# A minibinder against a DUF5678 domain-containing protein

The starting design is a 79-residue minibinder that lays its second helix and third strand against a DUF5678 domain-containing protein from Planctomycetota (the target sequence may be one domain of that protein). All structures and effects described here come from a prediction model, and real binding may differ.

Target: MRKPDVTIRGTRHASAQEAIAQVSVSRDNHAIVVGGTYLSVAKAEAERLEASGIPFAYLCVRDGRIVTVPVHD

Starting design: SLVEEIYRELSKRSKEKYNFDISVSEDESGTILIYIYYLKGQRKRAMKFVEDILDYLDDNEINGYPIIITLERRKKPLQ

Modelled complex:
């Protein structure tokens, strides 16, 4: 059984690279991965997910590499 | 292989300084996937290891490959 479904408002992308490309043209969006799915979401939606305790990670670029940074310790 | 070389070197560096488990693999699109498994409370230390990994990749000119470095929290080893 997979993790319980949570409705997340955003755009699904086929790859981490595509999610990152989308947010480089929109200041108010974040690239994330949740349950193996890459999304671009609004800042408010990422804050909602974090406040709800939903496990996800931010996609960041460091030195030309993609790093996923989990939101919860 | 490149994957095995990266795994061996990163395992050595982790053992020397951080003692995190890691895995290195390649997905079907050729992306190299590096996982760092950390315990609760160790995320900041794991991020420092990510910085060391980035330096290693740059120092060894491991370029032209898509690489994703993922921090993943692991349960305590008592199970």
């Amino acid at each position: 059984m997979r993790k319980p479904d949570v409705t997340i408002r955003g755009t699904r992308h086929a790859s981490a690279q595509e999610a990152i490309a989308q947010v480089s043209v929109s200041r108010d969006n974040h690239a994330i991965v949740v349950g193996g799915t890459y999304l671009s979401v609004a800042k408010a939606e990422a804050e909602r997910l974090e406040a709800s305790g939903i496990p996800f990670a931010y996609l960041c670029v460091r030195d030309g590499r993609i790093v996923t940074v989990p939101v919860h310790d | 292989s490149l994957v095995e070389e990266i795994y061996r070197e990163l395992s050595k560096r982790s053992k020397e300084k951080y003692n995190f488990d890691i895995s290195v693999s390649e997905d079907e699109s050729g992306t190299i996937l590096i996982y760092i498994y950390y315990l609760k409370g160790q995320r900041k230390r794991a991020m420092k290891f990510v910085e060391d990994i980035l330096d290693y990749l740059d120092d060894n000119e491991i370029n032209g490959y898509p690489i994703i470095i993922t921090l993943e929290r692991r349960k305590k080893p008592l199970q």

In strand 3, binder Ile67, Ile69 and Leu71 pair through backbone hydrogen bonds with target Ile66 and Thr68. Along helix 2, binder Met47 rests on target Val69, Val50 on target Val67, and Leu54 and Leu57 on target Arg65. Binder Glu51 and Asp58 form salt bridges with target Arg62 and Arg65, respectively. Binder Tyr38, Gly41, Arg43 and Arg73 surround the target's tail, from Pro70 to Asp73.

Each variant is made from the best design so far, called the parent, and compared with it. Residues belong to the binder unless marked as the target's.

## Variant 1

Leu54→Met/Leu57→Met/Leu71→Phe lowers predicted affinity. In the parent, the helix 2 leucines lie against target Arg65, while Leu71 pairs with target Thr68 and touches target Pro70. The variant cannot be placed reliably, so its contacts are unknown. All the replacements are hydrophobic, which suggests that shape also matters at one or more of these sites.

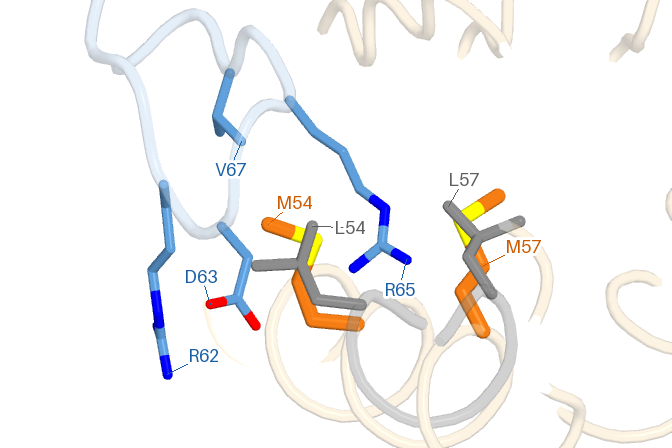
Leu54→Met and Leu57→Met near target Arg62, Asp63, Arg65 and Val67, with old side chains in gray, new ones in orange and target residues in blue. Throughout, dashed lines are the polar contacts of just the one model drawn; the description keeps to bonds found in a majority of the models.

## Variant 2

With Lys12→Arg/Pro66→Lys, predicted affinity is about the same, and the parent stays. Position 12, in helix 1, has no stable contact with the target as either residue, and loop position 66 only grazes target Gln17 before and after. Some contacts shift elsewhere, including the loss of Thr70's hydrogen bond to target Thr68, with little net effect.

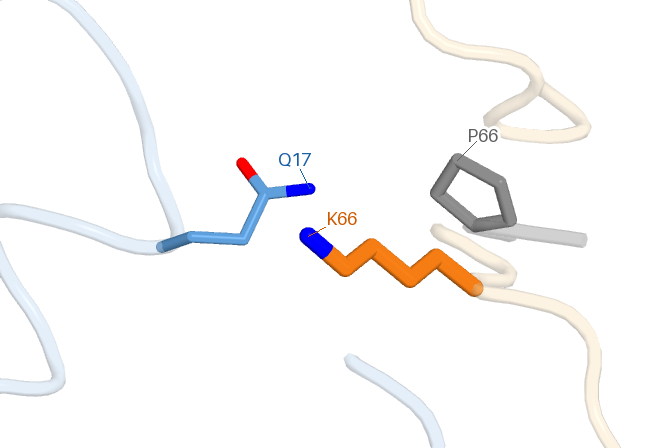
Pro66→Lys beside target Gln17.

## Variant 3

Asn63→Thr/Ile69→Gly gives much lower predicted affinity. Loop residue Asn63 only brushes target Arg65, whereas Ile69 sits mid-strand, with its backbone bonded to target Ile66 and Thr68. The model finds no dependable binding position for the variant. Glycine can make the same backbone bonds, but its flexibility and missing side chain may destabilize the strand; a contribution from Thr63 cannot be excluded.

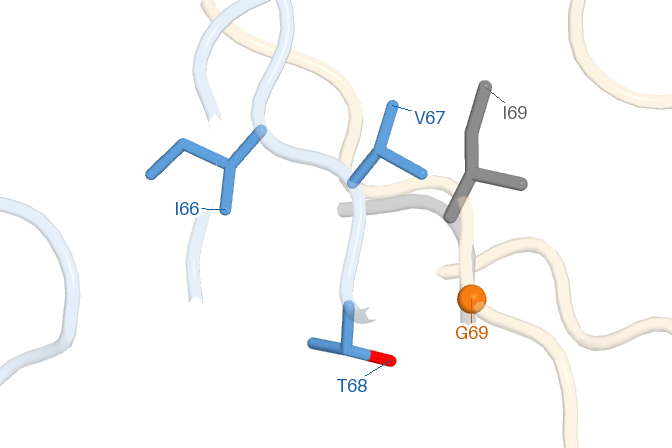
Ile69→Gly, overlaid on the parent's pose, with target Ile66, Val67 and Thr68.

## Variant 4

Predicted affinity is lower for Glu51→Leu/Ile69→Val, and the way it docks is uncertain. Leucine cannot form the salt bridge that Glu51 makes from helix 2 to target Arg62. Valine suits a strand but is a methylene smaller than isoleucine, which could loosen packing around the paired backbones. Either mutation could be responsible.

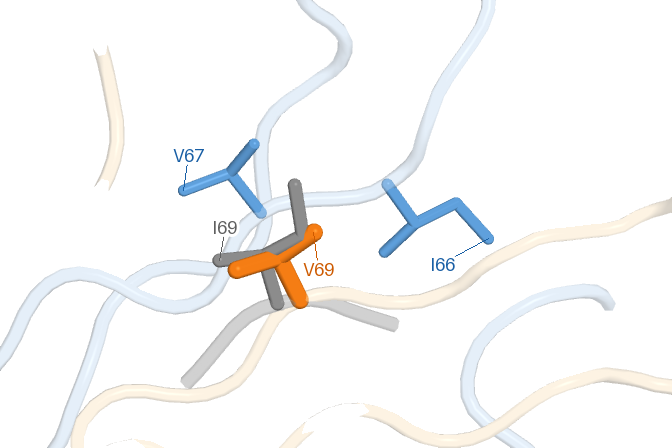
Ile69→Val next to target Ile66 and Val67.

## Variant 5

Gly41→Tyr/Arg43→Met/Ile69→Met brings a large drop in predicted affinity. In the parent, the loop backbone at Gly41 bonds to target Asp73, and Arg43 donates hydrogen bonds to the backbone of target Pro70 and Val71. No clear arrangement emerges for the variant. Methionine lacks arginine's donor groups, tyrosine may strain the loop, and the strand loses a β-branched residue, so several causes are plausible.

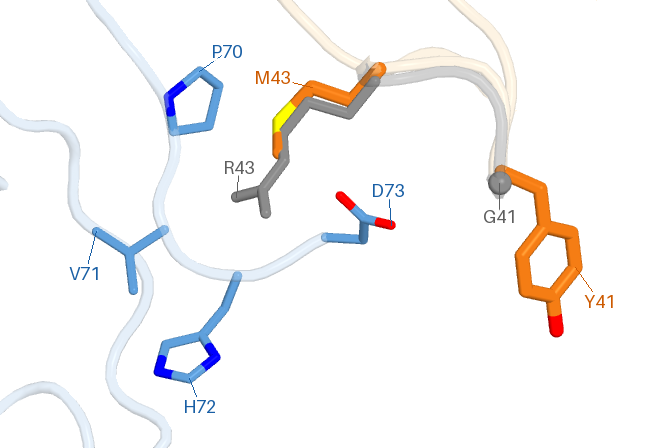
Arg43→Met and Gly41→Tyr with target Pro70, Val71, His72 and Asp73.

## Variant 6

For Leu57→Tyr/Ile68→Val, predicted affinity is far lower. The parent has Leu57 against target Arg65, and strand residue Ile68 against target Ile66. A bulky ring might crowd the first site and a shorter side chain might underfill the second, but the modelled complex is too uncertain to confirm either.

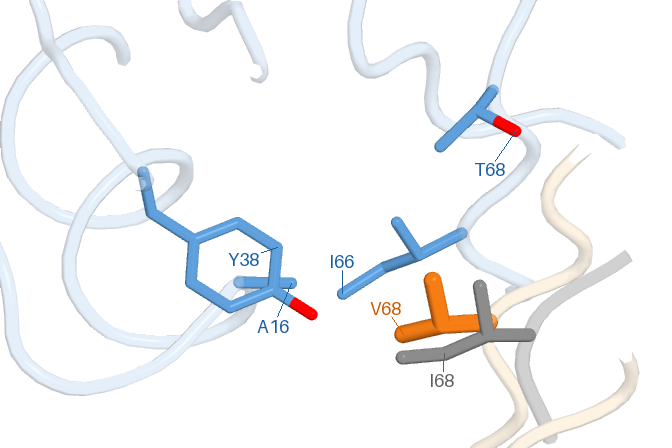
Ile68→Val among target Ala16, Tyr38, Ile66 and Thr68.

## Variant 7

Arg43→His/Leu71→Val sharply lowers predicted affinity and leaves the binder's position unresolved. Both original residues engage target Pro70, Arg43 by a hydrogen bond and Leu71 by packing. Histidine is shorter than arginine and mostly uncharged, so it may not reach the same backbone oxygens. Valine's separate effect is unknown.

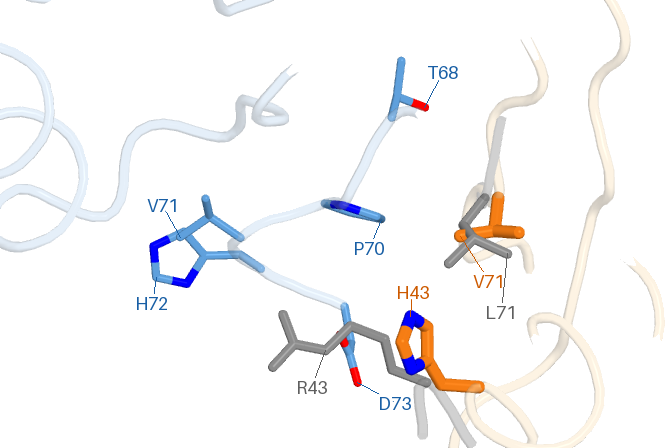
Arg43→His and Leu71→Val with target Thr68 and Pro70 through Asp73.

## Variant 8

The combination Leu54→Phe/Ile69→Gly has lower predicted affinity. It puts a rigid ring where leucine meets target Arg65, and removes a side chain from the paired strand. No trustworthy pose results. Glycine at 69 is shared with variant 3, which makes it a suspect without clearing phenylalanine.

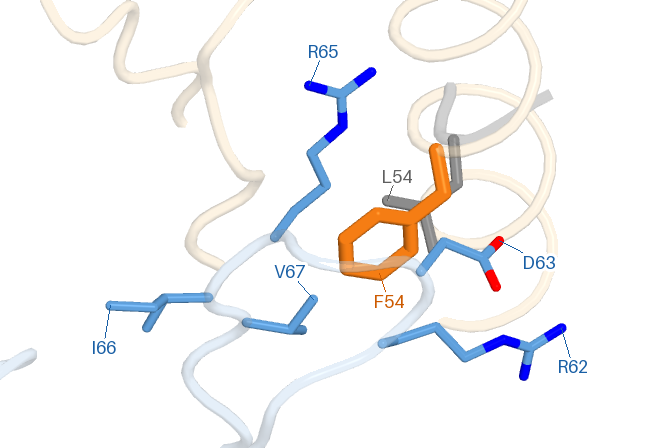
Leu54→Phe, superposed on the parent's pose, with target Arg62, Asp63, Arg65, Ile66 and Val67.

## Variant 9

Predicted affinity falls steeply with Arg43→Met/Leu57→Asn, for which the model settles on no binding mode. Met43 cannot reproduce arginine's side-chain hydrogen bonds to the target's tail. Asn57 is polar and a poor helix former, probably a weaker partner than leucine for the hydrocarbon stem of target Arg65. The two effects cannot be separated.

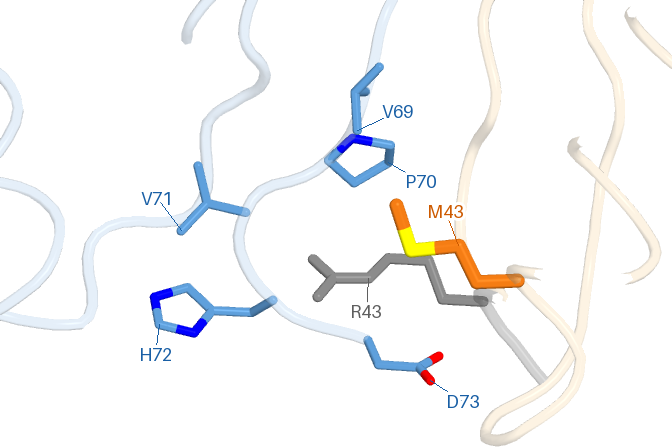
Arg43→Met alongside target Val69 through Asp73.

## Variant 10

Leu54→Thr alone gives lower predicted affinity. The leucine's contact is with target Arg65; the threonine's contacts cannot be read because the docking is unreliable. Threonine is shorter, more polar and less suited to a helix. With the other substitutions here, this suggests that leucine's particular size and shape fit the site.

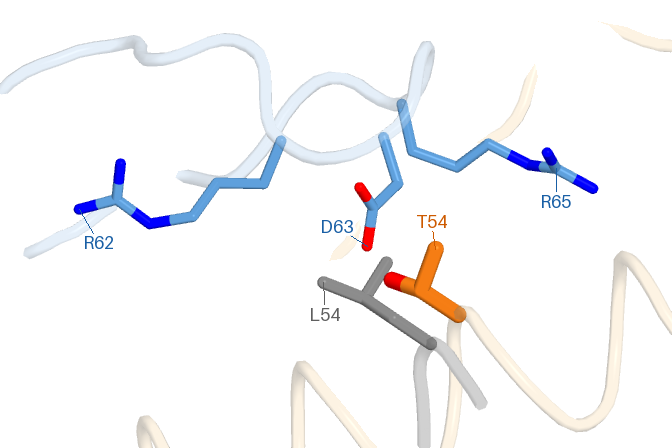
Leu54→Thr near target Arg62, Asp63 and Arg65.

## Variant 11

Glu51→Asp/Tyr65→Phe gives higher predicted affinity and becomes the parent. Asp51 keeps the salt bridge to target Arg62 on a shorter, less flexible side chain. Loop position 65 loses its hydroxyl and has no persistent target contact with either ring. Elsewhere, the backbone of Gln42 gains a hydrogen bond to target Asp73. These contacts do not reveal which mutation helps.

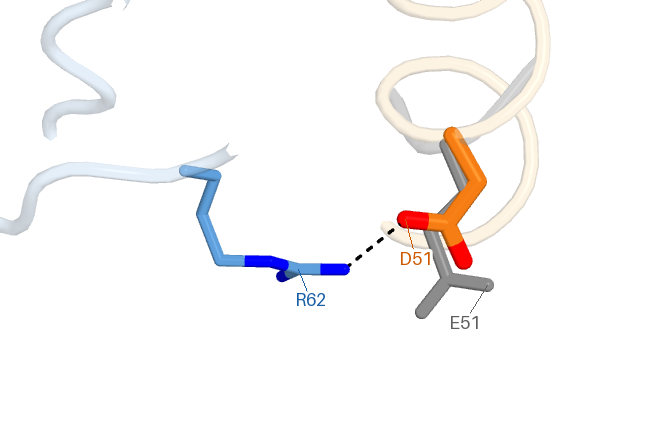
Glu51→Asp facing target Arg62.

## Variant 12

With Tyr38→Trp, predicted affinity is much higher, and the mutation is carried forward. In the parent, this strand 2 tyrosine touches target Pro70 and hydrogen-bonds to the backbone of target His72. Tryptophan gives up that bond but spreads across target Pro70 and Asp73.

Leu54 and Ile69 also gain packing on target Val67, while Gln42 and Arg43 lose some hydrogen bonds to the tail. Aromatic rings pack well on proline, and the broader indole probably seats the binder better, outweighing the lost polar contacts.

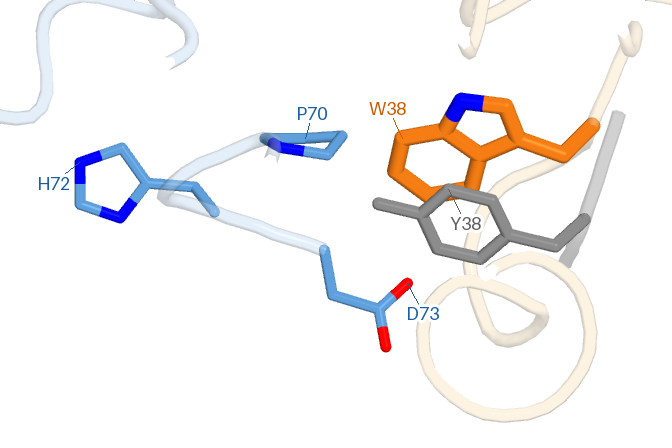
Tyr38→Trp with target Pro70, His72 and Asp73.

## Variant 13

Gly41→Pro/Leu54→Glu/Leu57→Gln makes predicted affinity far lower, with no well-defined complex. Proline restricts the loop that bonds to target Asp73 and has no backbone NH to donate. The parent's Leu54 now touches target Arg62, Arg65 and Val67, with Leu57 also on target Arg65. Glutamate might seem a match for those arginines, but this patch probably needs nonpolar cover, although the proline could also explain the loss.

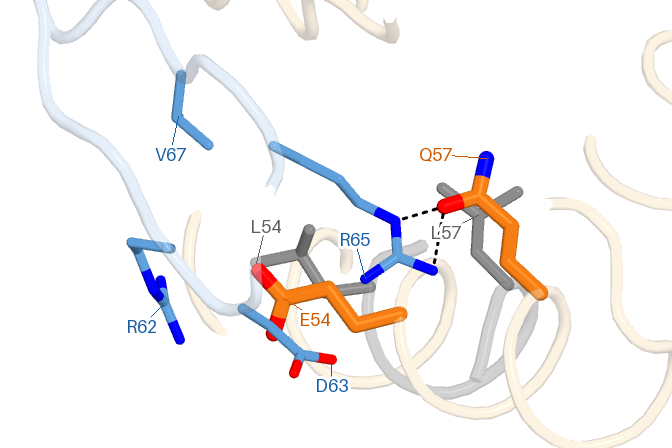
Leu54→Glu and Leu57→Gln near target Arg62, Asp63, Arg65 and Val67.

## Variant 14

Thr70→Val leaves predicted affinity essentially unchanged and is not kept at this step. In this parent, the strand 3 threonine simply packs on target Thr68, and the similarly shaped valine does likewise, so the hydroxyl appears dispensable. Leu54 loses its contact with target Val67 at no evident cost.

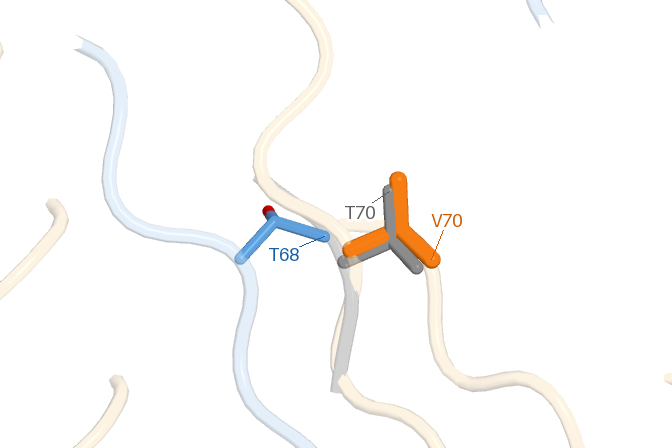
Thr70→Val against target Thr68.

## Variant 15

Predicted affinity is higher for Pro66→Asn/Thr70→Val/Leu71→Pro, which becomes the parent. Pro71 trades leucine's backbone hydrogen bond to target Thr68 for packing on that residue, and still touches target Pro70. Val70 remains against target Thr68, and Asn66, like the proline before it, only skims target Gln17.

Nearby, Asn63 gains a hydrogen bond to target Arg65 and the backbone of Phe65 gains one to target Gln17, while Arg43 adds packing on target Pro70. Removing Pro66 may let the loop settle, and Pro71 may stiffen the strand's end. Since Thr70→Val alone is neutral, the gain probably involves one or both proline changes.

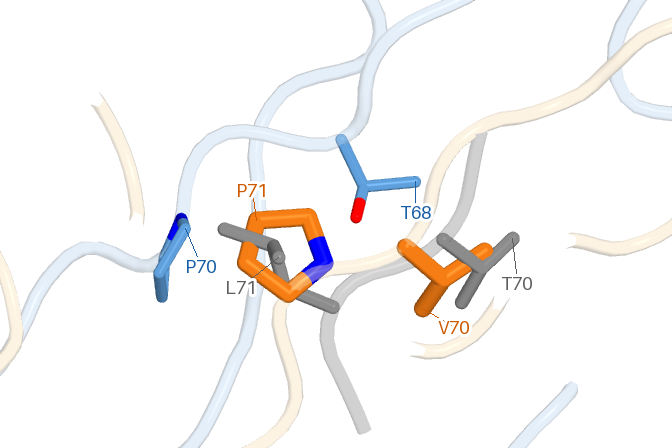
Leu71→Pro and Thr70→Val with target Thr68 and Pro70.

## Variant 16

The single mutation Ile69→Thr lowers predicted affinity greatly. The parent's Ile69 bonds through its backbone to target Ile66 and Thr68 and packs on target Val67; the variant has no reliable placement. Threonine is also β-branched and favors strands, so the likely problem is a smaller, polar side chain in a hydrophobic site. Backbone pairing alone seems insufficient.

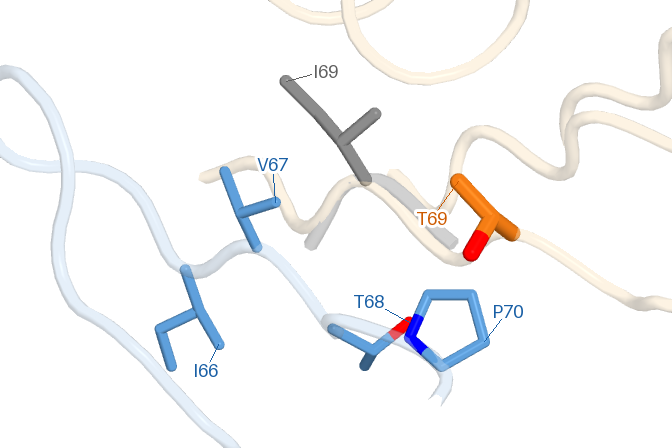
Ile69→Thr, laid over the parent's pose, with target Ile66, Val67, Thr68 and Pro70.

## Variant 17

Arg43→Met/Leu54→Ala/Leu57→Met has much lower predicted affinity, and its position on the target is in doubt. The parent's Arg43 bonds to the backbone of target Pro70 and lies against target Pro70 and Asp73, where methionine offers neither donors nor charge. Alanine is probably too small to span target Arg62, Arg65 and Val67 as Leu54 does, and Met57 changes the shape presented to target Arg65. No single cause is isolated.

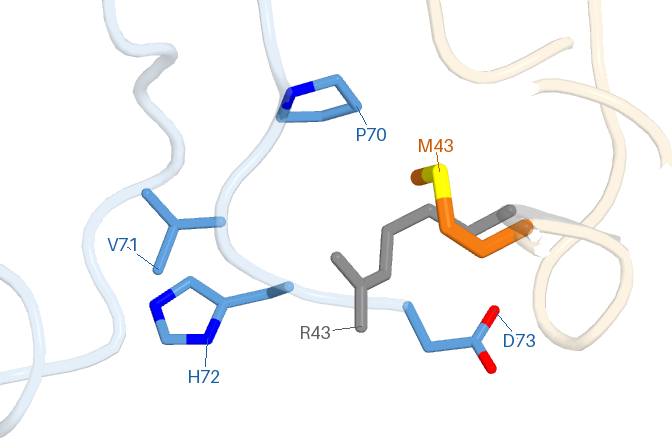
Arg43→Met, shown on the parent's pose, with target Pro70, Val71, His72 and Asp73.

## Final design

The best design is variant 15, carrying Tyr38→Trp/Glu51→Asp/Tyr65→Phe/Pro66→Asn/Thr70→Val/Leu71→Pro. Its predicted affinity is much higher than the starting design's, and its interface is modelled with confidence. Here Phe65 also packs on target Gln17, Ile20, Val61 and Ile66.

Final sequence: SLVEEIYRELSKRSKEKYNFDISVSEDESGTILIYIYWLKGQRKRAMKFVDDILDYLDDNEINGFNIIIVPERRKKPLQ

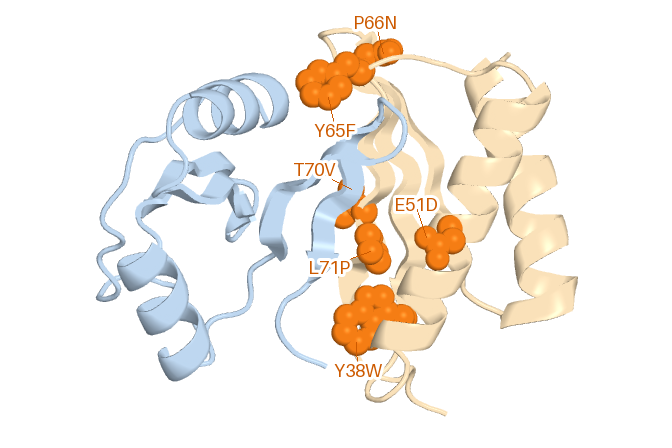
The whole final complex, with the target in pale blue, the binder in pale orange and side chains that differ from the start as orange spheres.

## What the target wants

The predictions favor a binder strand paired with target Ile66 and Thr68, backed by closely fitting hydrophobic side chains. The clearest preferences, each supported by a single mutation, are isoleucine at 69 against target Val67, leucine at 54 across target Arg62, Arg65 and Val67, and the broad ring of tryptophan at 38 over target Pro70 and Asp73.

With less certainty, since these positions change only in combinations, they favor Gly41 and Arg43 at the target's tail, an acidic residue at 51 for target Arg62, Leu57 on target Arg65 and Ile68 on target Ile66. Position 70 accepts threonine or valine, and the best design pairs Pro71 with a loop bearing Phe65 and Asn66.

The changes to avoid are smaller or polar residues at 54 and 69, and probably any loss of arginine's reach and hydrogen bonding at 43. Hydrophobicity alone is no safeguard: every variant that replaces Leu54, Leu57 or Ile69, even with another nonpolar residue, has lower predicted affinity.